# Changing a nanobody against an Omnitrophota toxin

The target is a toxin from an unclassified Candidatus Omnitrophota bacterium.

Target sequence, possibly a single domain: MNNGSSSFVWNLDREKENIKKHRVDFITASKVFKDPKRKIYKDFRHNAKEHRLFCIGKVGGKILTVRFVYREGKIRIFGAGFWRKDVL

Starting nanobody, numbered sequentially along the chain: QVQLQESGGGLVQPGGSLRLSCAASGDTSLVISVGWYRQAPGHQRELVAVKNFRGSTYYTESVKGRFTISRDNARKMVYLQMNSLKPEDTAVYYCNAEALNYVRPRGADENYWGQGTQVTVSS

Computed backbone of the complex, before any changes:
């Protein structure tokens, strides 16, 4: 089952799992796309199939990473979590 | 701001190997990818390899299987292992870091570059 706005879609069971694991719902995740300083780039691990992407930006003073694909003119969110500064 | 310093370039015979190093300093907390570019005389700077914050990598086709990008997060180091070098790999190699910018004015550079290190592969 999908739930989202006209620009965003997602699977509700994946959202429930994401909330449990990462404490971020996909409504909050979708707000990252309103950050004018957001960055979108490819996730090379999954480039052989759908072009999976990351959007990184701020929501409510926190930096989120949102995993998504473009599908049928919409943003399909399938994961989200908080930025971890020690990755580099 | 992020500062990058490359090292490890030099002269090598075809078939040889070199390992480039890039030391990062400054505030790296918002770096989302690191990479290596190269520029030969008379050519545009081209992407060689990139590693994003999730650990995924991309290599330009001409270096696949020969070059490996890696990093040491604790030491803030990025490496490019270059094996089976060919004369067409001759170029200045630049370390690059792309970062989120929440502080500087709109239109400011979100990419940081080192000064470059020369790699020469001569027959």
């Amino acid at each position: 089952m999908n739930n989202g706005s006209s620009s965003f879609v997602w699977n509700l069971d994946r959202e429930k799992e994401n909330i449990k694991k990462h404490r971020v719902d996909f409504i909050t995740a979708s707000k990252v796309f309103k950050d004018p300083k957001r960055k979108i780039y490819k996730d090379f691990r999954h480039n052989a199939k759908e072009h999976r992407l990351f959007c990184i930006g701020k929501v409510g003073g926190k930096i989120l990473t949102v995993r998504f694909v473009y599908r049928e003119g919409k943003i399909r969110i399938f994961g989200a979590g908080f930025w971890r500064k020690d990755v580099l | 701001q992020v500062q990058l310093q490359e090292s490890g370039g030099g002269l090598v015979q075809p078939g040889g190997s070199l390992r480039l190093s890039c030391a990062a300093s400054g505030d790296t907390s918002l770096v989302i990818s690191v990479g290596w570019y190269r520029q030969a005389p008379g050519h545009q700077r081209e992407l060689v390899a990139v590693k994003n914050f999730r650990g995924s990598t991309y290599y330009t086709e001409s270096v696949k299987g020969r070059f490996t990008i890696s990093r040491d997060n604790a030491r803030k180091m990025v490496y490019l292992q270059m094996n089976s070098l060919k004369p067409e790999d001759t170029a200045v190699y630049y370390c690059n870091a792309e970062a989120l910018n929440y502080v500087r004015p709109r239109g400011a550079d979100e990419n940081y570059w080192g000064q470059g290190t020369q790699v020469t592969v001569s027959s």

All structures and binding outcomes here are computed predictions, and none has been measured in the laboratory.

## Trial 1: R54F and L100T

Together, R54F in CDR2 and L100T in CDR3 are expected to help. The binder's Arg54 rests against target Phe54, and its aromatic replacement keeps that contact while adding target Arg67. Removing a positive charge near this arginine may ease repulsion.

Binder Leu100 touches target Lys39 and Ile56, whereas Thr100 sits against target Tyr41, Ile56 and Trp83 and hydrogen-bonds to the tyrosine. Elsewhere, binder Thr28, Asn52 and Asn101 gain hydrogen bonds, while Ser29 loses its backbone bond. Neither change can take the credit alone. Both are kept, and this design becomes the parent, the best so far, on which further changes are made and judged.

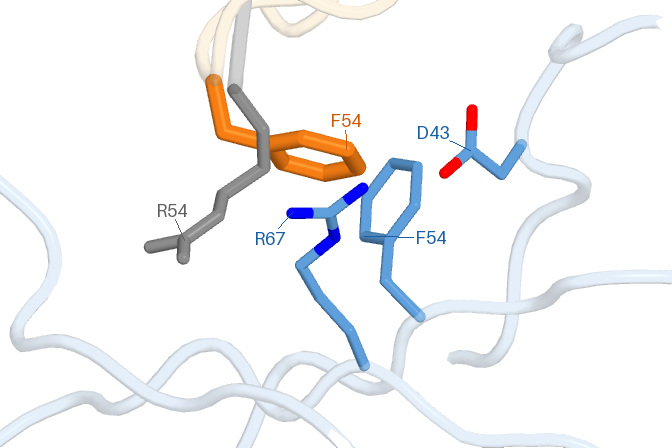
R54F near target Asp43, Phe54 and Arg67, with the old binder laid onto the new pose (old side chain gray, new one orange, target residues blue). Dashes in these pictures mark polar contacts in a single prediction; the text counts only contacts that most of the models share.

## Trial 2: L30R and Y102F

The predicted effect of L30R in CDR1 with Y102F in CDR3 is strongly negative. Binder Leu30 only grazes target Trp83, but Tyr102 is embedded among target Lys37, Arg38, Lys39, Ile56, Gly57 and Ile63. It also hydrogen-bonds to target Asp35 and the backbone of Lys58. The variant cannot be placed reliably on the target. Losing the tyrosine hydroxyl is a plausible cause, though the added arginine may contribute.

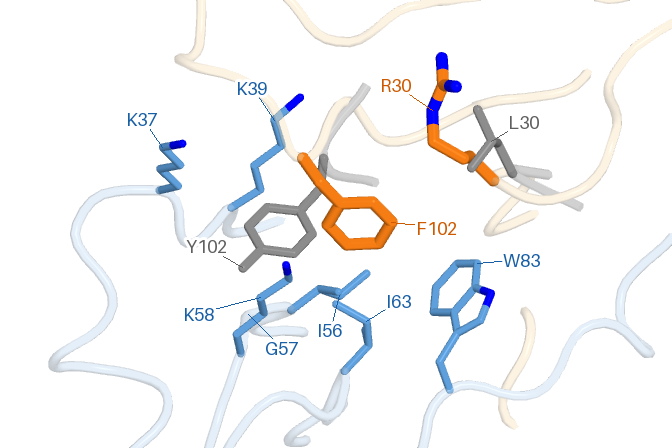
Y102F and L30R with target Lys37, Lys39, Ile56, Lys58, Ile63 and Trp83.

## Trial 3: Y102W

On its own, Y102W is expected to hurt badly. Tryptophan remains aromatic, but it is bulkier and has no hydroxyl to offer target Asp35 or the Lys58 backbone. No convincing complex emerges, suggesting that this site needs tyrosine's shape or polar tip as well as a ring.

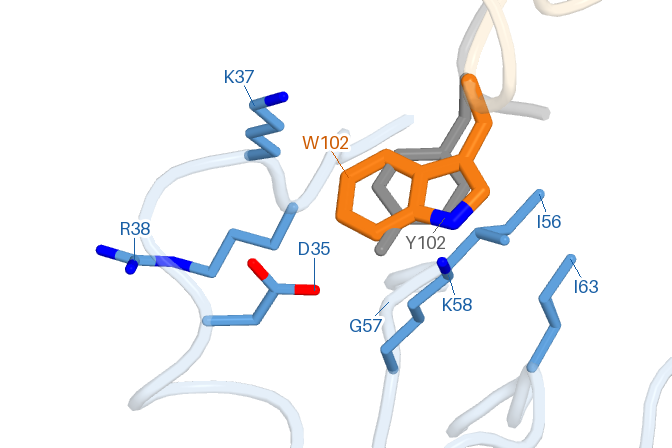
Y102W among target Asp35, Lys37, Arg38, Ile56, Lys58 and Ile63.

## Trial 4: F54A and T100L

Combining F54A with T100L has a large negative predicted effect. Alanine removes the binder ring that lies against target Phe54 and Arg67, while the return to leucine removes a hydroxyl suited to bonding with target Tyr41. The variant's position is uncertain, and either loss could be responsible.

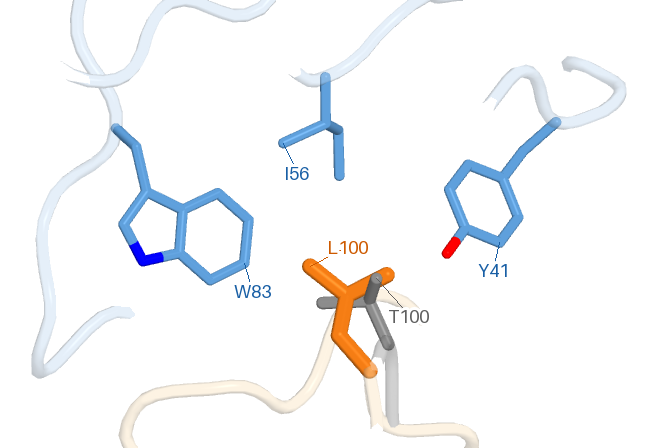
T100L laid onto the parent's pose, beside target Tyr41, Ile56 and Trp83.

## Trial 5: N52D and F54P

The CDR2 changes N52D and F54P are expected to hurt severely. Binder Asn52 hydrogen-bonds to target Asp43, so an aspartate would bring negative charges together. Proline removes the aromatic surface facing target Phe54 and Arg67 and may distort the loop. Without a dependable modelled complex, both explanations remain inferences.

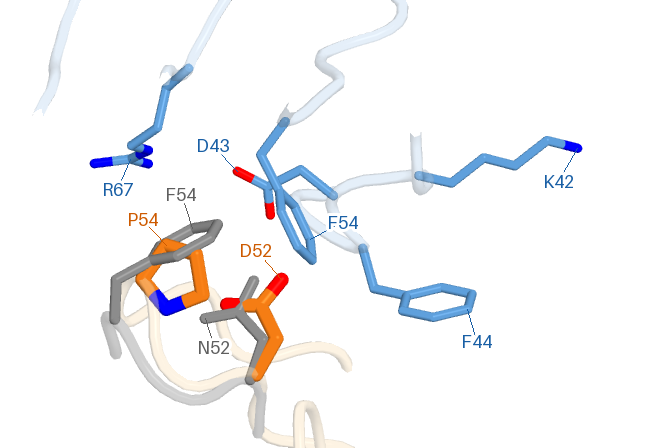
F54P and N52D laid onto the parent's pose, near target Asp43, Phe44, Phe54 and Arg67.

## Trial 6: I32D and N52E

For I32D in CDR1 with N52E, the predicted effect is sharply negative. Binder Ile32 nestles against target Tyr41, Phe54 and Trp83, an aromatic patch where burying a charge would probably be costly. Binder Glu52 would again put an acid beside target Asp43. The variant finds no clear placement, and the two effects cannot be separated.

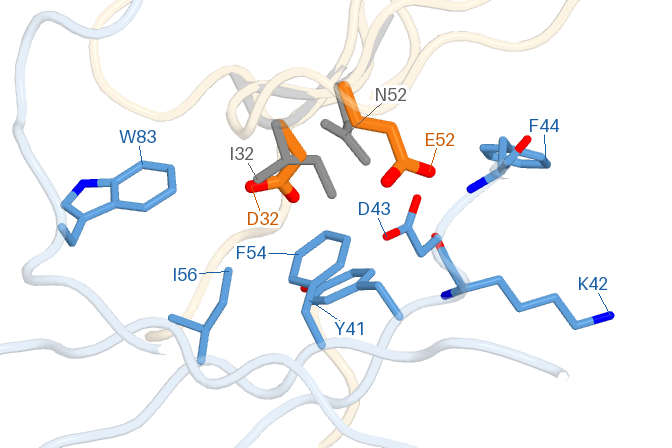
I32D and N52E laid onto the parent's pose, with target Tyr41, Asp43, Phe54 and Trp83.

## Trial 7: S29Y and F53G

S29Y in CDR1 and F53G in CDR2 are together expected to hurt greatly. Binder Phe53 contacts target Phe54, Thr65, Trp83 and Val87, whereas glycine merely brushes target Phe54. Binder Tyr29 trades serine's contact with target Lys85 for glancing ones nearby. The binder also loses Ile32's contact with target Trp83 and Thr28's hydrogen bond to the target Leu88 backbone. An emptied hydrophobic site and a disturbed CDR1 may both matter.

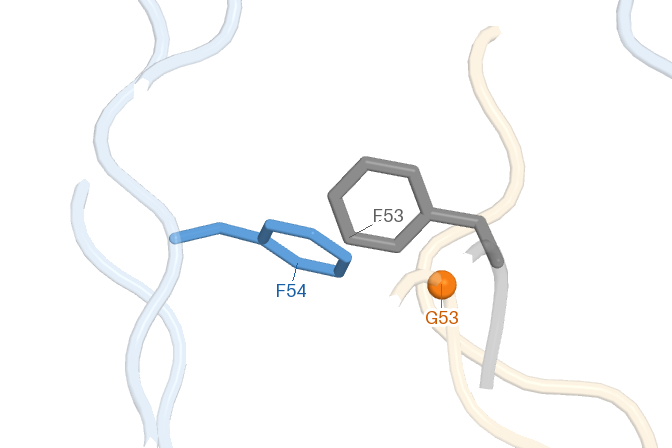
F53G beside target Phe54, with the old binder laid onto the new pose.

## Trial 8: S29F

S29F alone has a negative predicted effect. The ring gives up serine's contact with target Lys85 and only skims Asp86 and Val87. Binder Thr28 again loses its bond to target Leu88, and framework Asn73 loses contact with that leucine too. A bulky residue here seems to unsettle its surroundings without finding useful packing of its own.

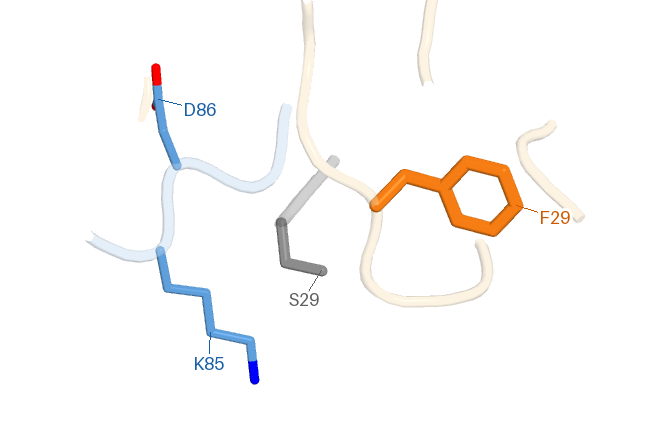
S29F next to target Lys85 and Asp86.

## Trial 9: V31I and D109G

V31I in CDR1 paired with D109G in CDR3 is expected to hurt. Binder residue 31 touches target Leu88 either way, and residue 109 has no lasting target contact, so the direct contacts do not explain the result. Elsewhere, binder Ser56 loses a hydrogen bond to target Asp43, and binder Asn101 swaps its bond to target Lys39 for a backbone bond to Tyr41. The effect may be indirect, through loop shape.

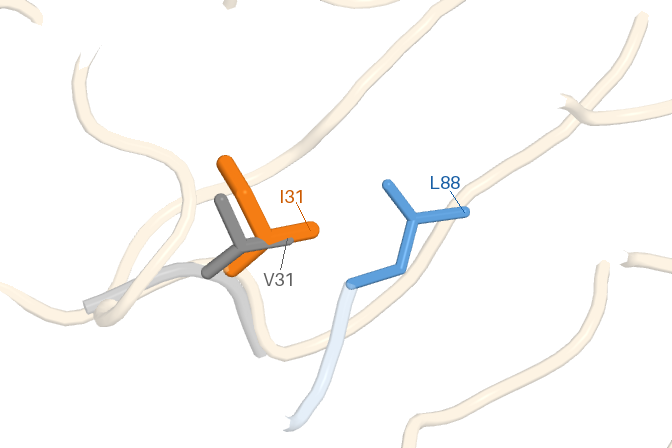
V31I beside target Leu88.

## Trial 10: Y102T

The predicted effect of Y102T is heavily negative. Threonine keeps a hydroxyl, but is probably too short to reach both target Asp35 and the Lys58 backbone, or to cover Ile56 and Ile63 as the ring does. No reliable binding arrangement is found.

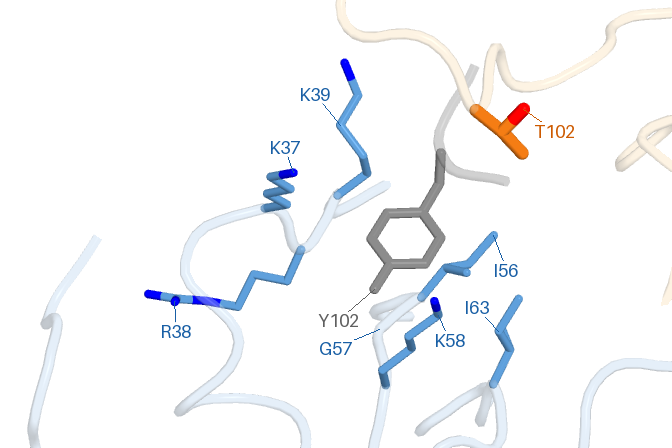
Y102T laid onto the parent's pose, among target Lys37, Lys39, Ile56, Lys58 and Ile63.

## Trial 11: I32L and F54E

I32L with F54E is expected to hurt a great deal. Leucine stays hydrophobic but branches differently, which may spoil the fit against target Tyr41, Phe54 and Trp83. Glutamate could in principle pair with target Arg67, but it sacrifices the binder's ring and puts a charge beside target Phe54. The modelled complex is too uncertain to show which matters more.

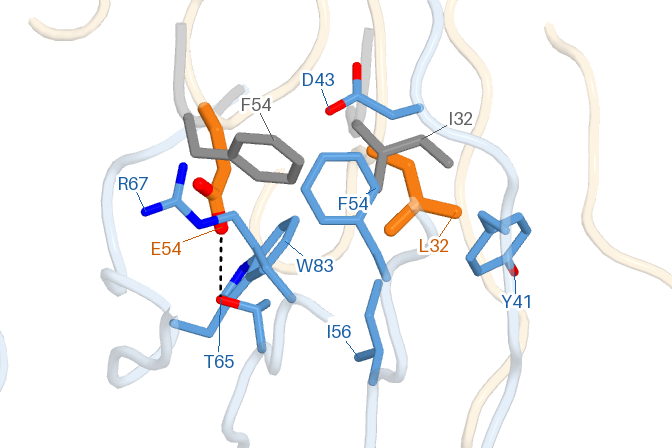
F54E and I32L with target Tyr41, Asp43, Phe54, Arg67 and Trp83.

## Trial 12: S29D and Y102V

Together, S29D and Y102V have a strongly negative predicted effect. An aspartate might seem suited to target Lys85, which binder Ser29 touches, but the variant has no trustworthy placement to show such a pairing. Valine lacks both tyrosine's reach and its hydroxyl, making it the likelier cause given the other changes at binder position 102.

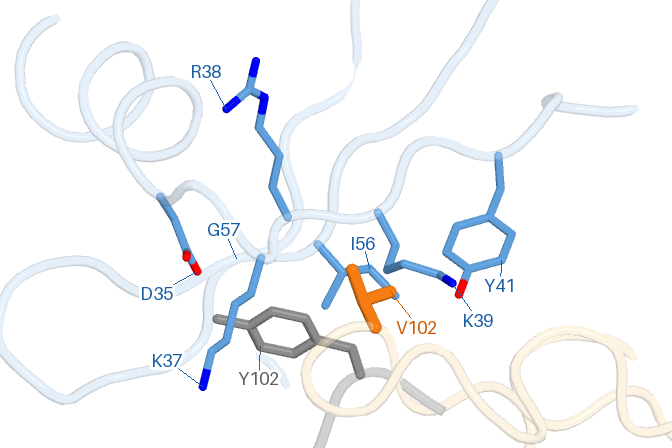
Y102V laid onto the parent's pose, near target Asp35, Lys37, Arg38, Lys39 and Ile56.

## Trial 13: S29K and I32V

The CDR1 pair S29K and I32V is expected to hurt. Both keep their partners: binder Lys29 touches target Lys85, and binder Val32 touches target Tyr41, Phe54 and Trp83. However, binder Thr28 loses its bond to target Leu88, and binder Ser56 and Val103 also lose contacts. Repulsion between the lysines or looser packing by the smaller valine could be responsible.

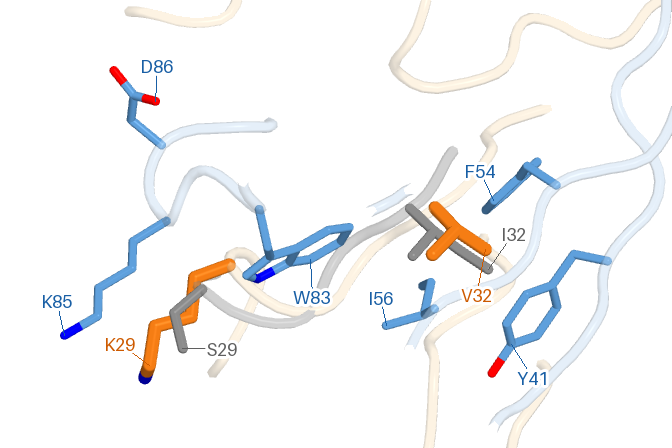
I32V and S29K with target Tyr41, Phe54, Trp83 and Lys85.

## Trial 14: Y58R

Y58R in CDR2 has a positive predicted effect. Binder Tyr58 lies against target Phe44 and His46. Arginine keeps the Phe44 contact and forms a salt bridge with target Glu50, while binder Ser56 also settles against Phe44. These gains apparently outweigh the nearby positive charge of target Arg52 and the lost contact between binder Ser29 and target Lys85. Y58R joins the parent.

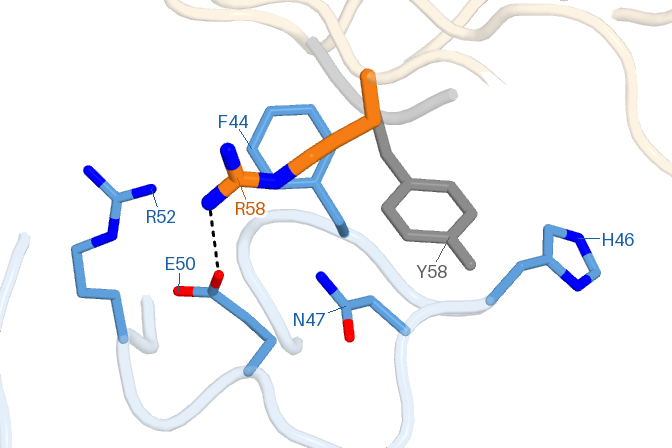
Y58R among target Phe44, His46, Asn47, Glu50 and Arg52.

## Trial 15: Y102E

Made on the new parent, Y102E is expected to hurt severely. Target Lys37, Arg38 and Lys39 might appear to invite an acid, but glutamate removes the ring that lies along them and could be repelled by target Asp35. The variant has no well-defined position on the target.

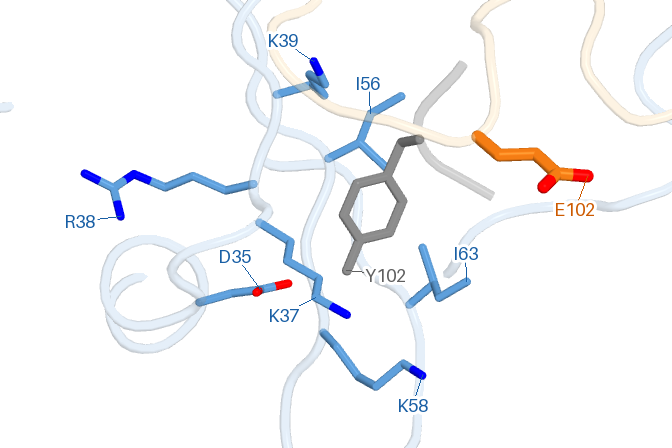
Y102E laid onto the parent's pose, with target Asp35, Lys37, Arg38, Lys39 and Lys58.

## Trial 16: F54I

For F54I, the predicted effect is large and negative. In this parent, binder Phe54 spans target Asp43, Phe54, Thr65 and Arg67. Isoleucine retains only target Phe54 and Arg67, and binder Ile32 and Ser56 lose packing as well. Because this change stands alone, it suggests that hydrophobicity is not enough here and that the broad, flat ring matters.

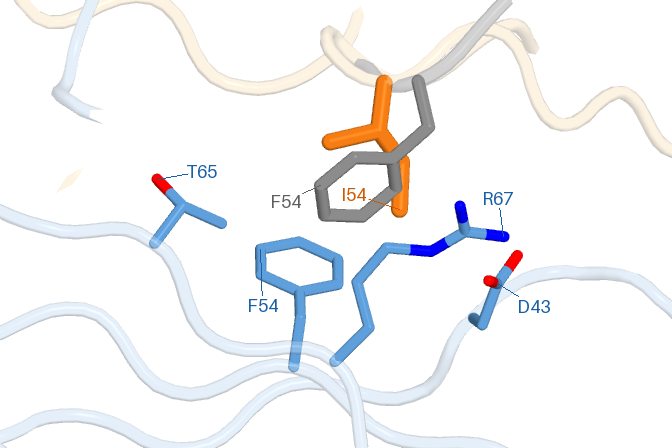
F54I beside target Asp43, Phe54, Thr65 and Arg67.

## Trial 17: E98I and T100G

The CDR3 changes E98I and T100G are expected to hurt greatly. Binder Glu98 forms a salt bridge with target Arg45, which isoleucine cannot make. Glycine removes the threonine side chain facing target Tyr41, Ile56 and Trp83 and may loosen the loop. Either loss could explain why no credible complex appears.

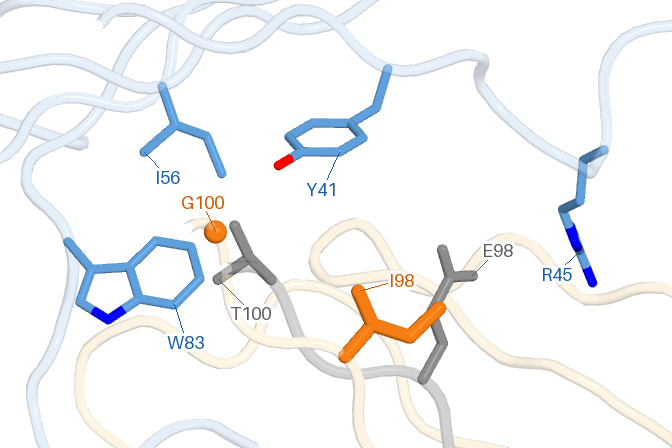
T100G and E98I with target Tyr41, Arg45, Ile56 and Trp83.

## Trial 18: F53I and N111D

F53I in CDR2 with N111D in CDR3 is expected to help. Binder Phe53 touches target Thr65, Trp83 and Val87, and its backbone bonds to target Arg84. Isoleucine instead sits against target Phe54 and Trp83, preserving hydrophobic contact. Meanwhile, binder Asn111's hydrogen bond to target Arg45 becomes a salt bridge with Asp111. That charge pairing is a plausible source of the gain, but neither change is tested alone. Both enter the parent.

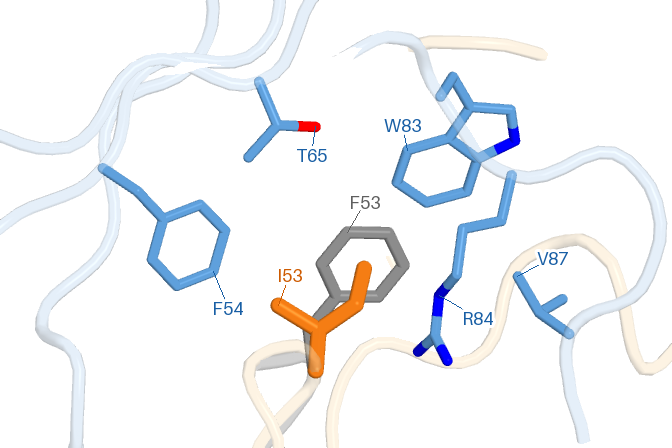
F53I among target Phe54, Thr65, Trp83, Arg84 and Val87.

## Trial 19: E98Y

E98Y has a sharply negative predicted effect. Tyrosine cannot reproduce glutamate's salt bridge with target Arg45, and the variant cannot be positioned with confidence. Binder position 98 therefore seems to need its acid even with Asp111 present.

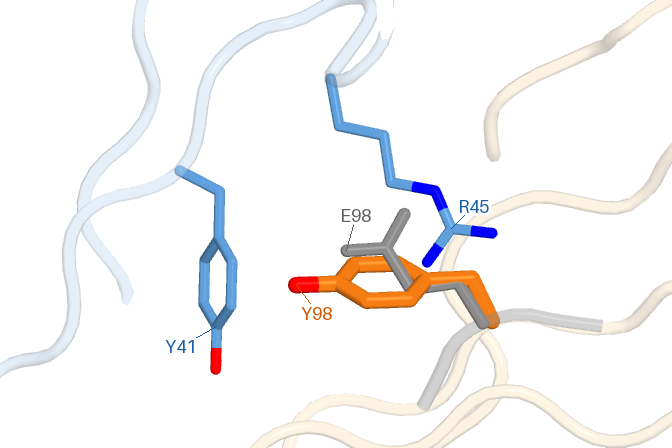
E98Y laid onto the parent's pose, beside target Tyr41 and Arg45.

## The resulting design

The best design carries F53I, R54F, Y58R, L100T and N111D. Their combined predicted effect relative to the start is strongly positive, although confidence in the modelled interface is moderate.

Final sequence: QVQLQESGGGLVQPGGSLRLSCAASGDTSLVISVGWYRQAPGHQRELVAVKNIFGSTRYTESVKGRFTISRDNARKMVYLQMNSLKPEDTAVYYCNAEATNYVRPRGADEDYWGQGTQVTVSS

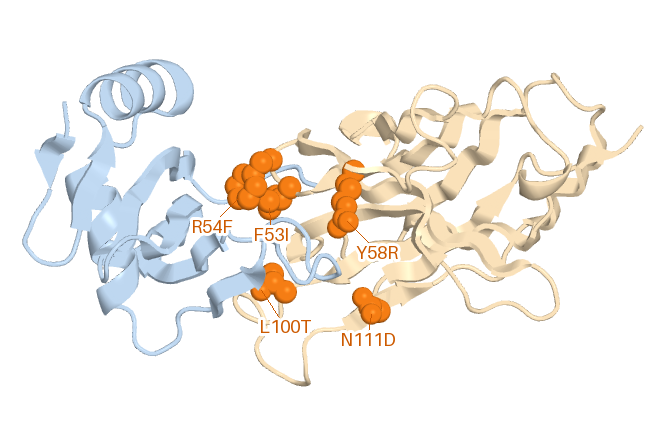
The whole final complex, with the target pale blue, the binder pale orange and side chains that differ from the start as orange spheres.

## What this target wants from a binder

In CDR3, the predictions favor tyrosine at 102, combining broad packing with hydrogen bonds to target Asp35 and the Lys58 backbone. They also favor a small hydroxyl-bearing residue at 100, facing target Tyr41, and acids at 98 and 111, facing target Arg45.

Around target Phe54 and Trp83, they favor hydrophobic side chains of particular shapes: isoleucine at binder positions 32 and 53, and a flat aromatic ring at 54. Arginine suits binder position 58, lying against target Phe44, although its salt bridge with Glu50 is not seen in the final complex. The preferences at binder positions 32, 53, 100 and 111 rest on paired changes and are less certain.

The predictions argue against replacing binder Tyr102, Phe54 or Glu98, and against a bulky ring at 29. More tentatively, they disfavor acids at binder positions 32 and 52, and glycine at 53 or 100.